# Editing a nanobody against a Terrabacteria cytosolic protein

The target, a cytosolic protein from the Terrabacteria group or possibly one domain of it: MGFLDFFVRDVETSDYPNNPKLRTHYYRSDYQKTKDTLMRYLRNKNYPIKHVDDTYGEIFVETSSFHMIFTIKKAGVLNSSVDIKVSVYNLIPAGKPFKMIQEIYTYLDKELQVVGVGPQSV

The starting nanobody: QVQLVESGGGLVQVGGSLRLSCVVSGSVSRLYVMGWYRQAPGKRREMVADILLSGLTIYAGSVKGRFTISRDNAKKTSYLQMNNVKPEDTGVYYCRLVNSYSYWGQGTQVTVSS

The site lies mostly on the target's β-strands, where hydrophobic F60 and I69 sit among polar and charged residues such as E12, H51, E58, H67 and K85. Loops add D15, Y16 and Y56. The binder meets this surface with its CDR loops and part of its framework.

Numbering is sequential along each chain and follows no antibody scheme. Every structure and change in binding described here is computed, and none has been measured. Each round edits the working design, the best binder up to that point, and is compared with it.

## Round 1: L52Y/L53Y/N99S

In CDR2, L52 rests against target E58 and I69, while L53 lies on target Y56 and hydrogen-bonds to E58 through its backbone. CDR3's N99 grazes target S14. What do two tyrosines and a serine do here?

Prediction: The variant is strongly disfavored by the calculation, which finds no reliable placement for it. Adjacent tyrosines may crowd CDR2, but no single edit can be blamed.

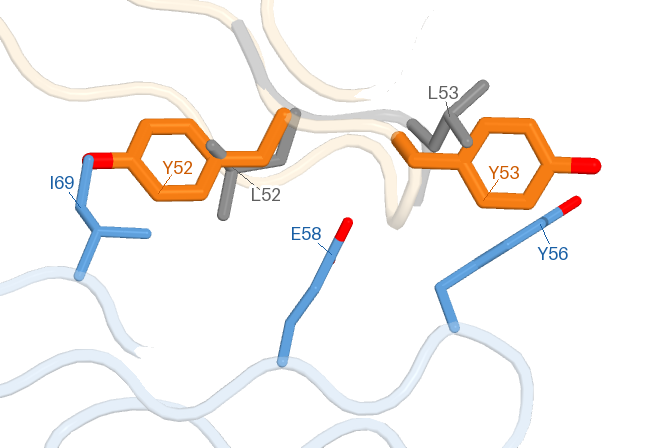
L52Y and L53Y overlaid on the earlier pose near target Y56, E58 and I69, with old side chains gray, new ones orange and target residues blue. Throughout, dashed lines are the polar contacts of just the one model drawn; some don't hold up in repeat predictions, and the text doesn't count them.

## Round 2: Y101T

Y101 in CDR3 leans on target Y16. How does a small, polar threonine compare?

Prediction: It scores below the working design. T101 only brushes target S14 and Y16, and binder S100 loses its side-chain hydrogen bond to target D15 and its backbone bond to Y16. The ring probably helps position this loop.

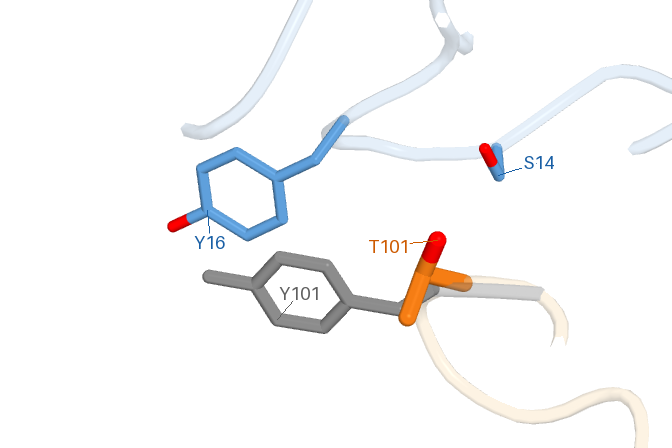
Y101T with target S14 and Y16.

## Round 3: D50S/L52F/S54R

In CDR2, D50 forms a salt bridge with target K85, and L52 touches target E58 and I69. S54 hydrogen-bonds to target H51 and E58, beside D53 and Y56. What follows from replacing all three?

Prediction: Predicted affinity is far lower, and the binder docks differently. S50 has no lasting partner, F52 meets target E62, H67 and Y89, and R54 just reaches target K50. Removing a charge pair while enlarging two side chains probably undoes the original fit.

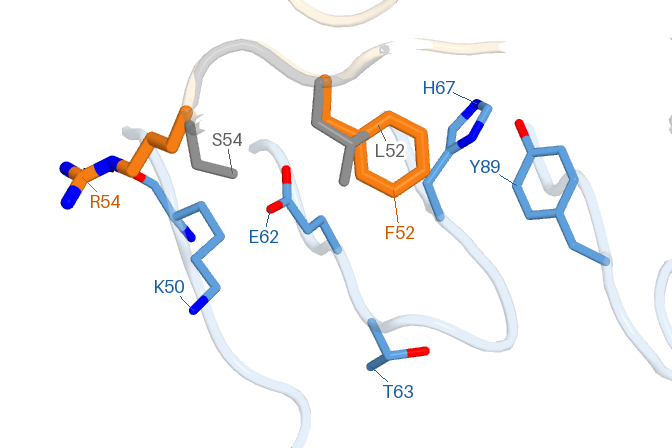
L52F and S54R, with the old binder overlaid on the new pose, near target K50, E62, T63, H67 and Y89.

## Round 4: Y101I

Can hydrophobic isoleucine stand in for binder Y101 against target Y16?

Prediction: The edit is predicted to diminish binding. I101 still contacts target Y16, but binder S100 again loses its hydrogen bond to target D15. Threonine and isoleucine both branch near the backbone and lack a ring, and either feature could disturb CDR3.

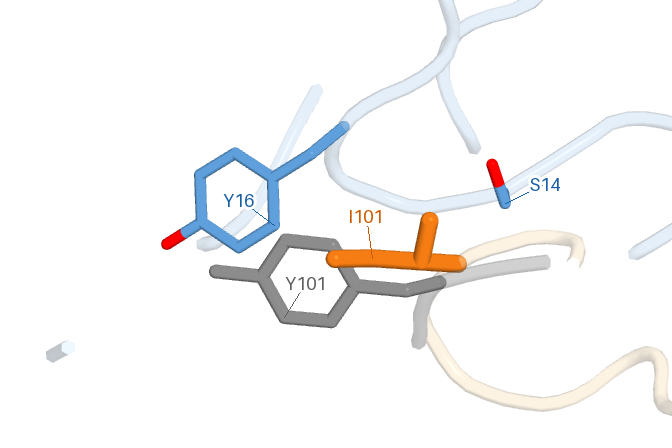
Y101I with target S14 and Y16.

## Round 5: L31W/L56S/N99Q

CDR1's L31 touches target Y56 and K73, CDR2's L56 covers target H51 and F60, and N99 skims target S14. How do tryptophan, serine and glutamine fare in their places?

Prediction: This combination underperforms badly in silico, and its binding position is uncertain. Serine would strip hydrophobic cover from target F60 and tryptophan may be too bulky, though neither effect is isolated.

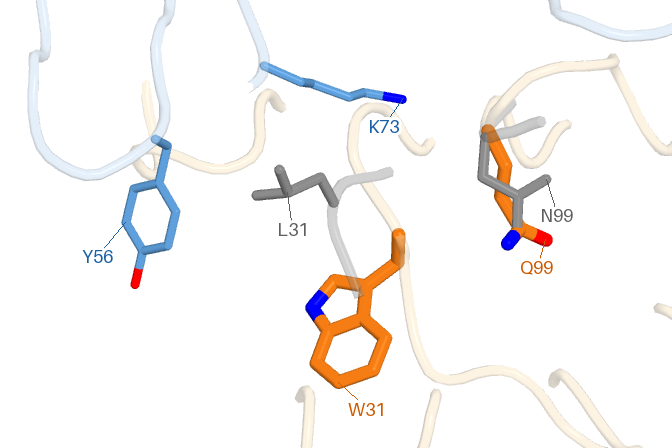
L31W and N99Q overlaid on the earlier pose, with target Y56 and K73.

## Round 6: S100G

CDR3's S100 pairs its backbone with target D15 and Y16, lies against both, and also hydrogen-bonds to D15 through its side chain. What happens without that side chain?

Prediction: Predicted affinity is lower. G100 keeps only the backbone bond to target D15. Besides shedding contacts, glycine may leave the loop more flexible and costlier to hold in place.

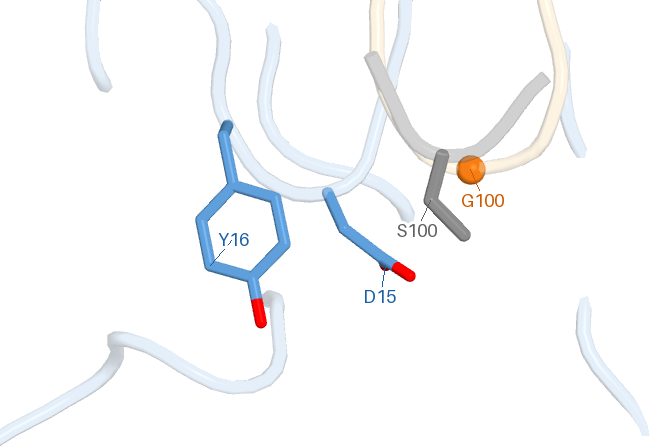
S100G with target D15 and Y16.

## Round 7: S54G

Binder S54 hydrogen-bonds to target H51 and E58 and nestles against D53 and Y56. Does glycine suit this CDR2 position?

Prediction: Glycine is disfavored by the calculation. Only a backbone hydrogen bond to target E58 is left. Serine's hydroxyl, able both to donate and to accept hydrogen bonds, seems well matched to this polar corner.

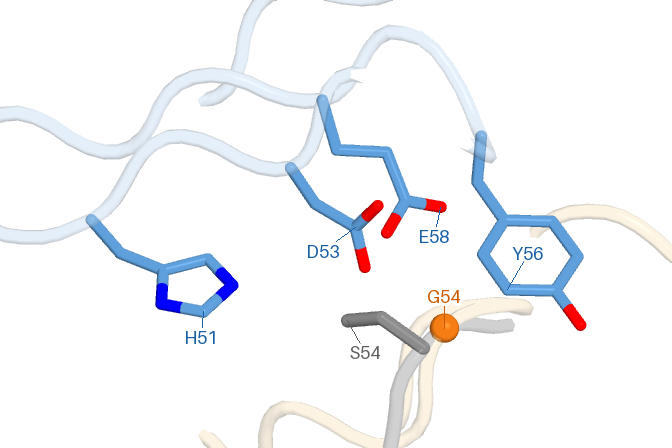
S54G with target H51, D53, Y56 and E58.

## Round 8: I58E

I58 in CDR2 sits on target F60, H67 and I69. What does a glutamate do there?

Prediction: The variant scores far below the working design, and no dependable complex emerges. A carboxylate pressed onto this largely hydrophobic patch would likely give up its water with little in return.

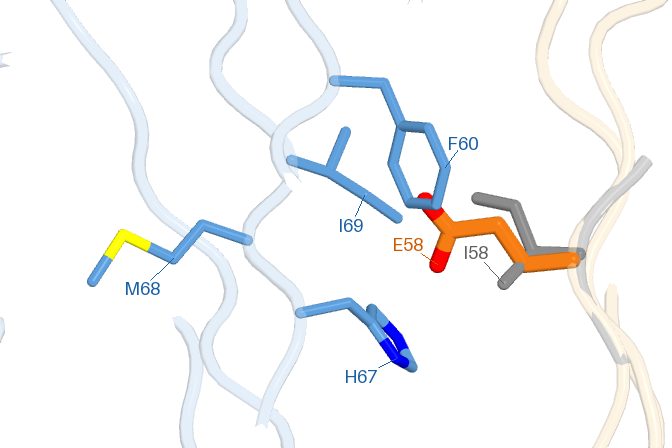
I58E overlaid on the earlier pose, with target F60, H67, M68 and I69.

## Round 9: L53F

Binder L53 lies against target Y56, with its backbone bonded to target E58. How does an aromatic ring fare next to that tyrosine?

Prediction: It underperforms in silico. F53 keeps both interactions, while framework Y37 loses contact with target D10. The larger ring may nudge the binder, but the local contacts do not explain the drop.

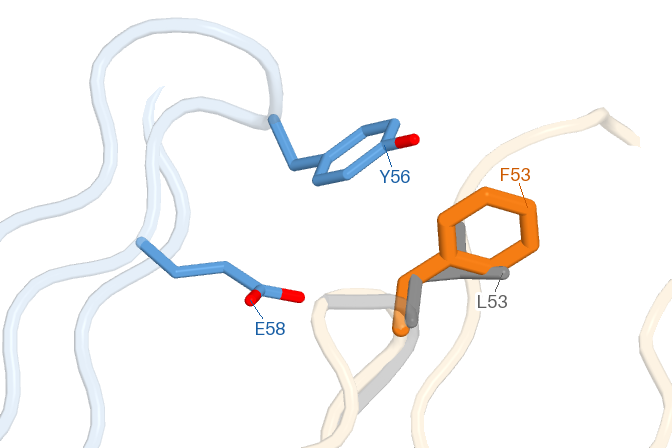
L53F with target Y56 and E58.

## Round 10: S54R/R96S/Y101F

S54 hydrogen-bonds to target H51 and E58. In CDR3, R96 forms a salt bridge with target E12 and Y101 touches target Y16. What comes of moving the arginine to CDR2 and removing the tyrosine's hydroxyl?

Prediction: Predicted affinity is about the same, though in another binding mode, and the working design stays. R54 lies against target E62 and the like-charged K50, S96 has no stable contact, and F101 grazes target K85. These contacts do not explain the tie, which says little about each edit in the original pose.

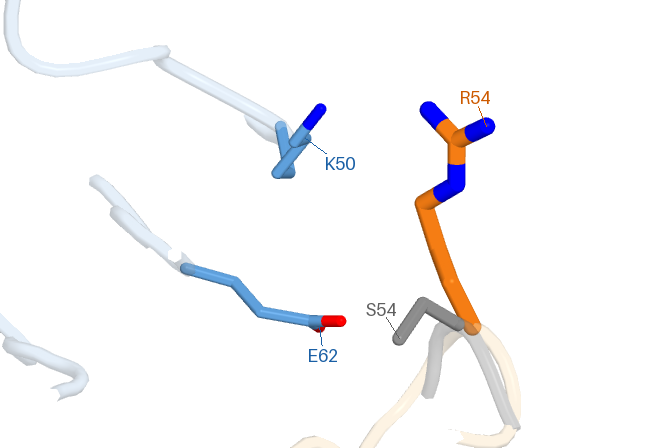
S54R, with the old binder overlaid on the new pose, near target K50 and E62.

## Round 11: R96I

What if binder R96, the salt-bridge partner of target E12, alone becomes isoleucine?

Prediction: The variant scores level with the working design and is not adopted. I96 makes only slight contact with target E12. The bridge apparently adds little, perhaps because water solvates both charges about as well.

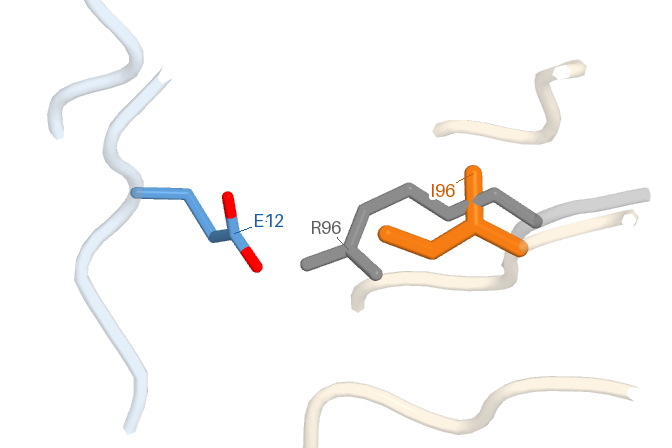
R96I with target E12.

## Round 12: L53N

Binder L53 offers its side chain to target Y56 and its backbone to target E58. How does polar asparagine compare?

Prediction: Computed binding is essentially unchanged, so leucine stays. N53 preserves both interactions, although binder S54 slips off target Y56. Hydrophobicity seems optional at position 53, where the backbone bond may matter more.

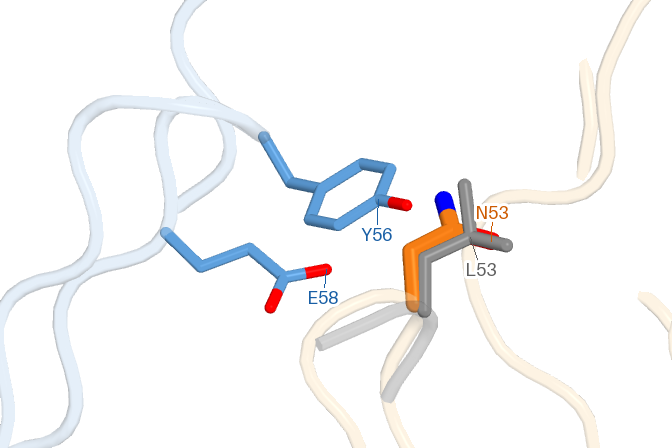
L53N with target Y56 and E58.

## Round 13: L52D/L53Y/S100D

Binder L52 contacts target E58 and I69, L53 contacts target Y56 and E58, and S100 bonds to target D15 and Y16. What is the effect of two aspartates and a tyrosine?

Prediction: The set is predicted to diminish binding sharply, and the model cannot settle on a pose. In the original arrangement the aspartates would face target E58 and D15, so repulsion is plausible. The tyrosine may also contribute.

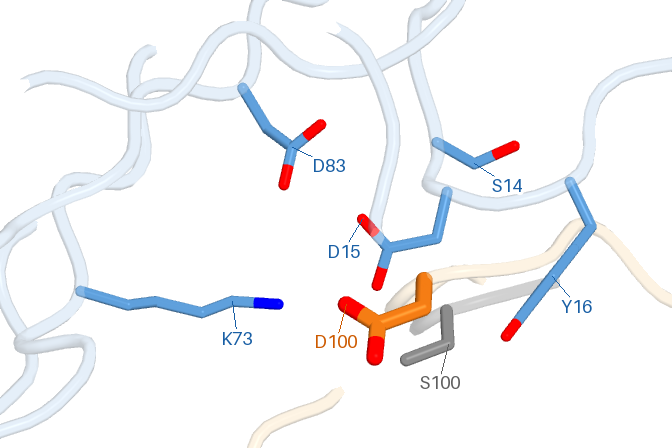
S100D overlaid on the earlier pose, with target S14, D15, Y16, K73 and D83.

## Round 14: L56F/S100R/Y101F

Binder L56 covers target H51 and F60, S100 bonds to target D15 and Y16, and Y101 rests on Y16. How do two phenylalanines and an arginine perform?

Prediction: The variant outperforms by a wide margin in silico and becomes the working design, with all three edits carried forward. F56 lies on target H51 and F60, and F101 stays against target Y16. R100 keeps the backbone bond to target D15 and adds a salt bridge to it. A broader ring may cover H51 and F60 more fully, but this round cannot divide the credit.

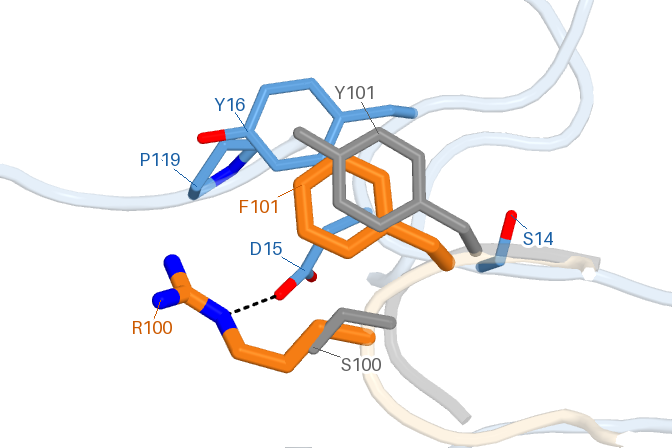
S100R and Y101F with target S14, D15, Y16 and P119.

## Round 15: D50L/L53V/N99G

Binder D50 pairs with target K85, L53 contacts target Y56 and E58, and N99 lightly touches target S14 and K73. What do leucine, valine and glycine bring?

Prediction: Predicted affinity is much lower, and the binder shifts. L50 touches target K85 without balancing its charge, V53 keeps leucine's contacts, and G99 skims target S14 and D83. Binder S54 loses a backbone bond to target E58. The missing salt bridge is a likely cause, though glycine could also loosen CDR3.

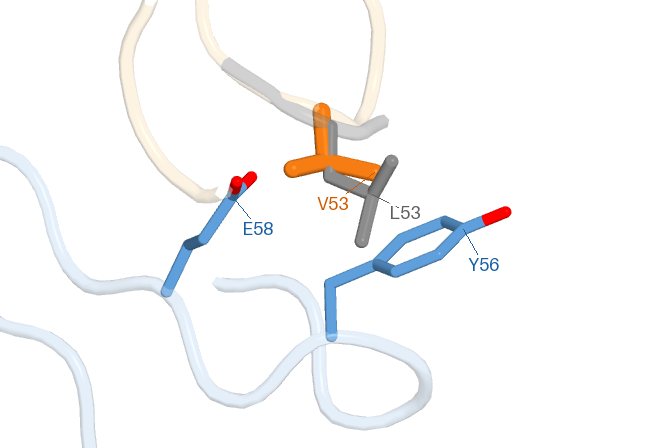
L53V with target Y56 and E58.

## Round 16: R100S

Binder R100 holds target D15 through a salt bridge and a backbone hydrogen bond. What happens when it reverts to serine?

Prediction: The reversion is predicted to boost binding and is kept in the working design. S100 itself only brushes target E12 and S14. Elsewhere, binder D50 gains contact with target I69, S54 hydrogen-bonds to target H51, and V98 meets target K85. Releasing D15 may let the binder seat better on the strands. The gain in round 14 thus appears to come from one or both phenylalanines.

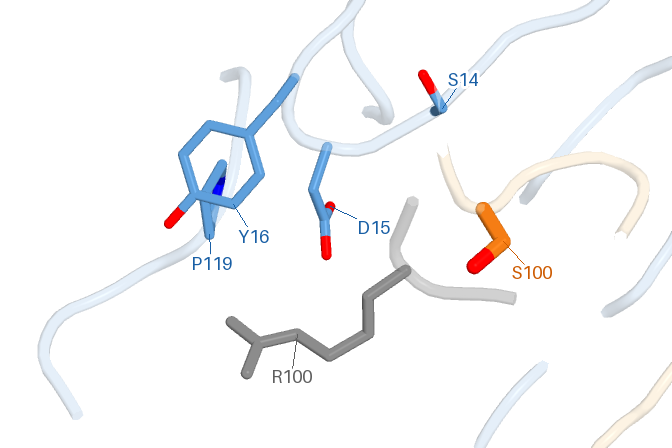
R100S with target S14, D15, Y16 and P119.

## Round 17: D50Y/L53S/V98Y

Binder D50 bridges to target K85 and touches I69, L53 contacts target Y56 and E58, and CDR3's V98 rests on K85. How do two tyrosines and a serine fare?

Prediction: They are heavily disfavored by the calculation, and the pose moves. New hydrogen bonds link binder Y50 to target K85, S53 to target E58, Y98 to the backbone of target T13, and S102 to target E12. However, the K85 salt bridge is gone, binder Y37 and I58 leave target D10 and H67 respectively, and N99 loses its backbone bond to target E12. Two large rings probably crowd K85 and displace the binder.

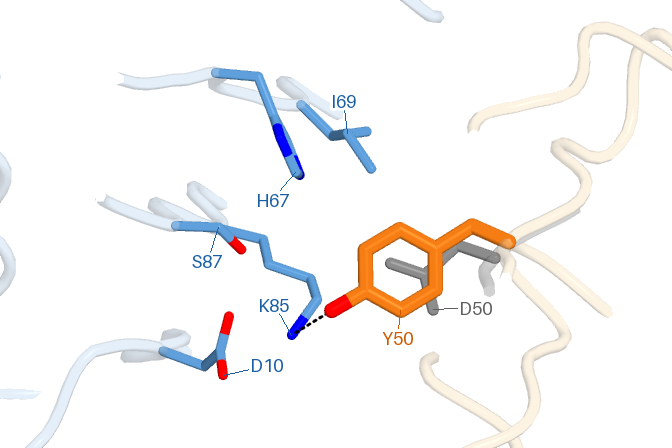
D50Y with target D10, H67, I69, K85 and S87.

## Round 18: L52I/F56R/N99T

Binder L52 touches target E58 and I69, and F56 covers target H51 and F60. N99 now bonds to target E12 through its backbone, hydrogen-bonds to the backbones of target T13 and I84, and lies against D83. What do isoleucine, arginine and threonine change?

Prediction: The variant scores about even with the working design and is not adopted. It docks another way, with I52 on target F60 and E62, R56 on target S64 and Y89, and T99 faintly touching target E58, I69 and K85. The tie therefore does not show that the original pose tolerates these edits.

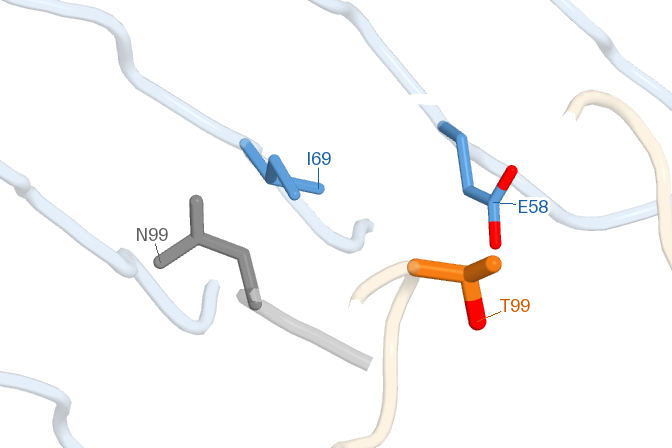
N99T, with the old binder overlaid on the new pose, near target E58 and I69.

## The final design: L56F/Y101F

The best design overall comes from round 16: QVQLVESGGGLVQVGGSLRLSCVVSGSVSRLYVMGWYRQAPGKRREMVADILLSGFTIYAGSVKGRFTISRDNAKKTSYLQMNNVKPEDTGVYYCRLVNSFSYWGQGTQVTVSS

It differs from the start only by L56F/Y101F, yet its predicted affinity is far higher and its interface is modelled with confidence. F56 lies on target H51 and F60, whereas F101 is not among the main final contacts and may act indirectly. Neither edit is tested alone.

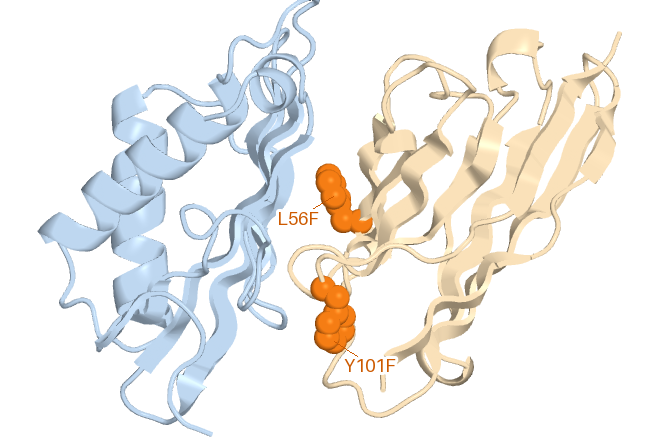
The whole final complex, with the target pale blue, the binder pale orange and the side chains that differ from the start as orange spheres.

## What does this target want from a binder?

The predictions favor a hydrophobic CDR2 face over target F60 and I69, made of binder L52, I58 and a large nonpolar residue at 56, phenylalanine in the best design. Around it, they favor a small hydroxyl at 54 for target H51 and E58, and an acid at 50 for target K85, which framework Y37 also hydrogen-bonds. The support for L52 and D50 comes only from combined edits.

In CDR3, the best model has V98 against target K85 and N99 bonded to the target's strands. Serine is favored over glycine or arginine at 100, and an aromatic ring over threonine or isoleucine at 101. Position 53 accepts asparagine as well as leucine, and the salt bridge at 96 looks dispensable.

The calculation disfavors an acid at 58, glycine at 54, phenylalanine at 53, and the tested combinations that enlarge 52 or crowd target K85. An added salt bridge or hydrogen bond appears worth little here if it unseats the rest of the interface.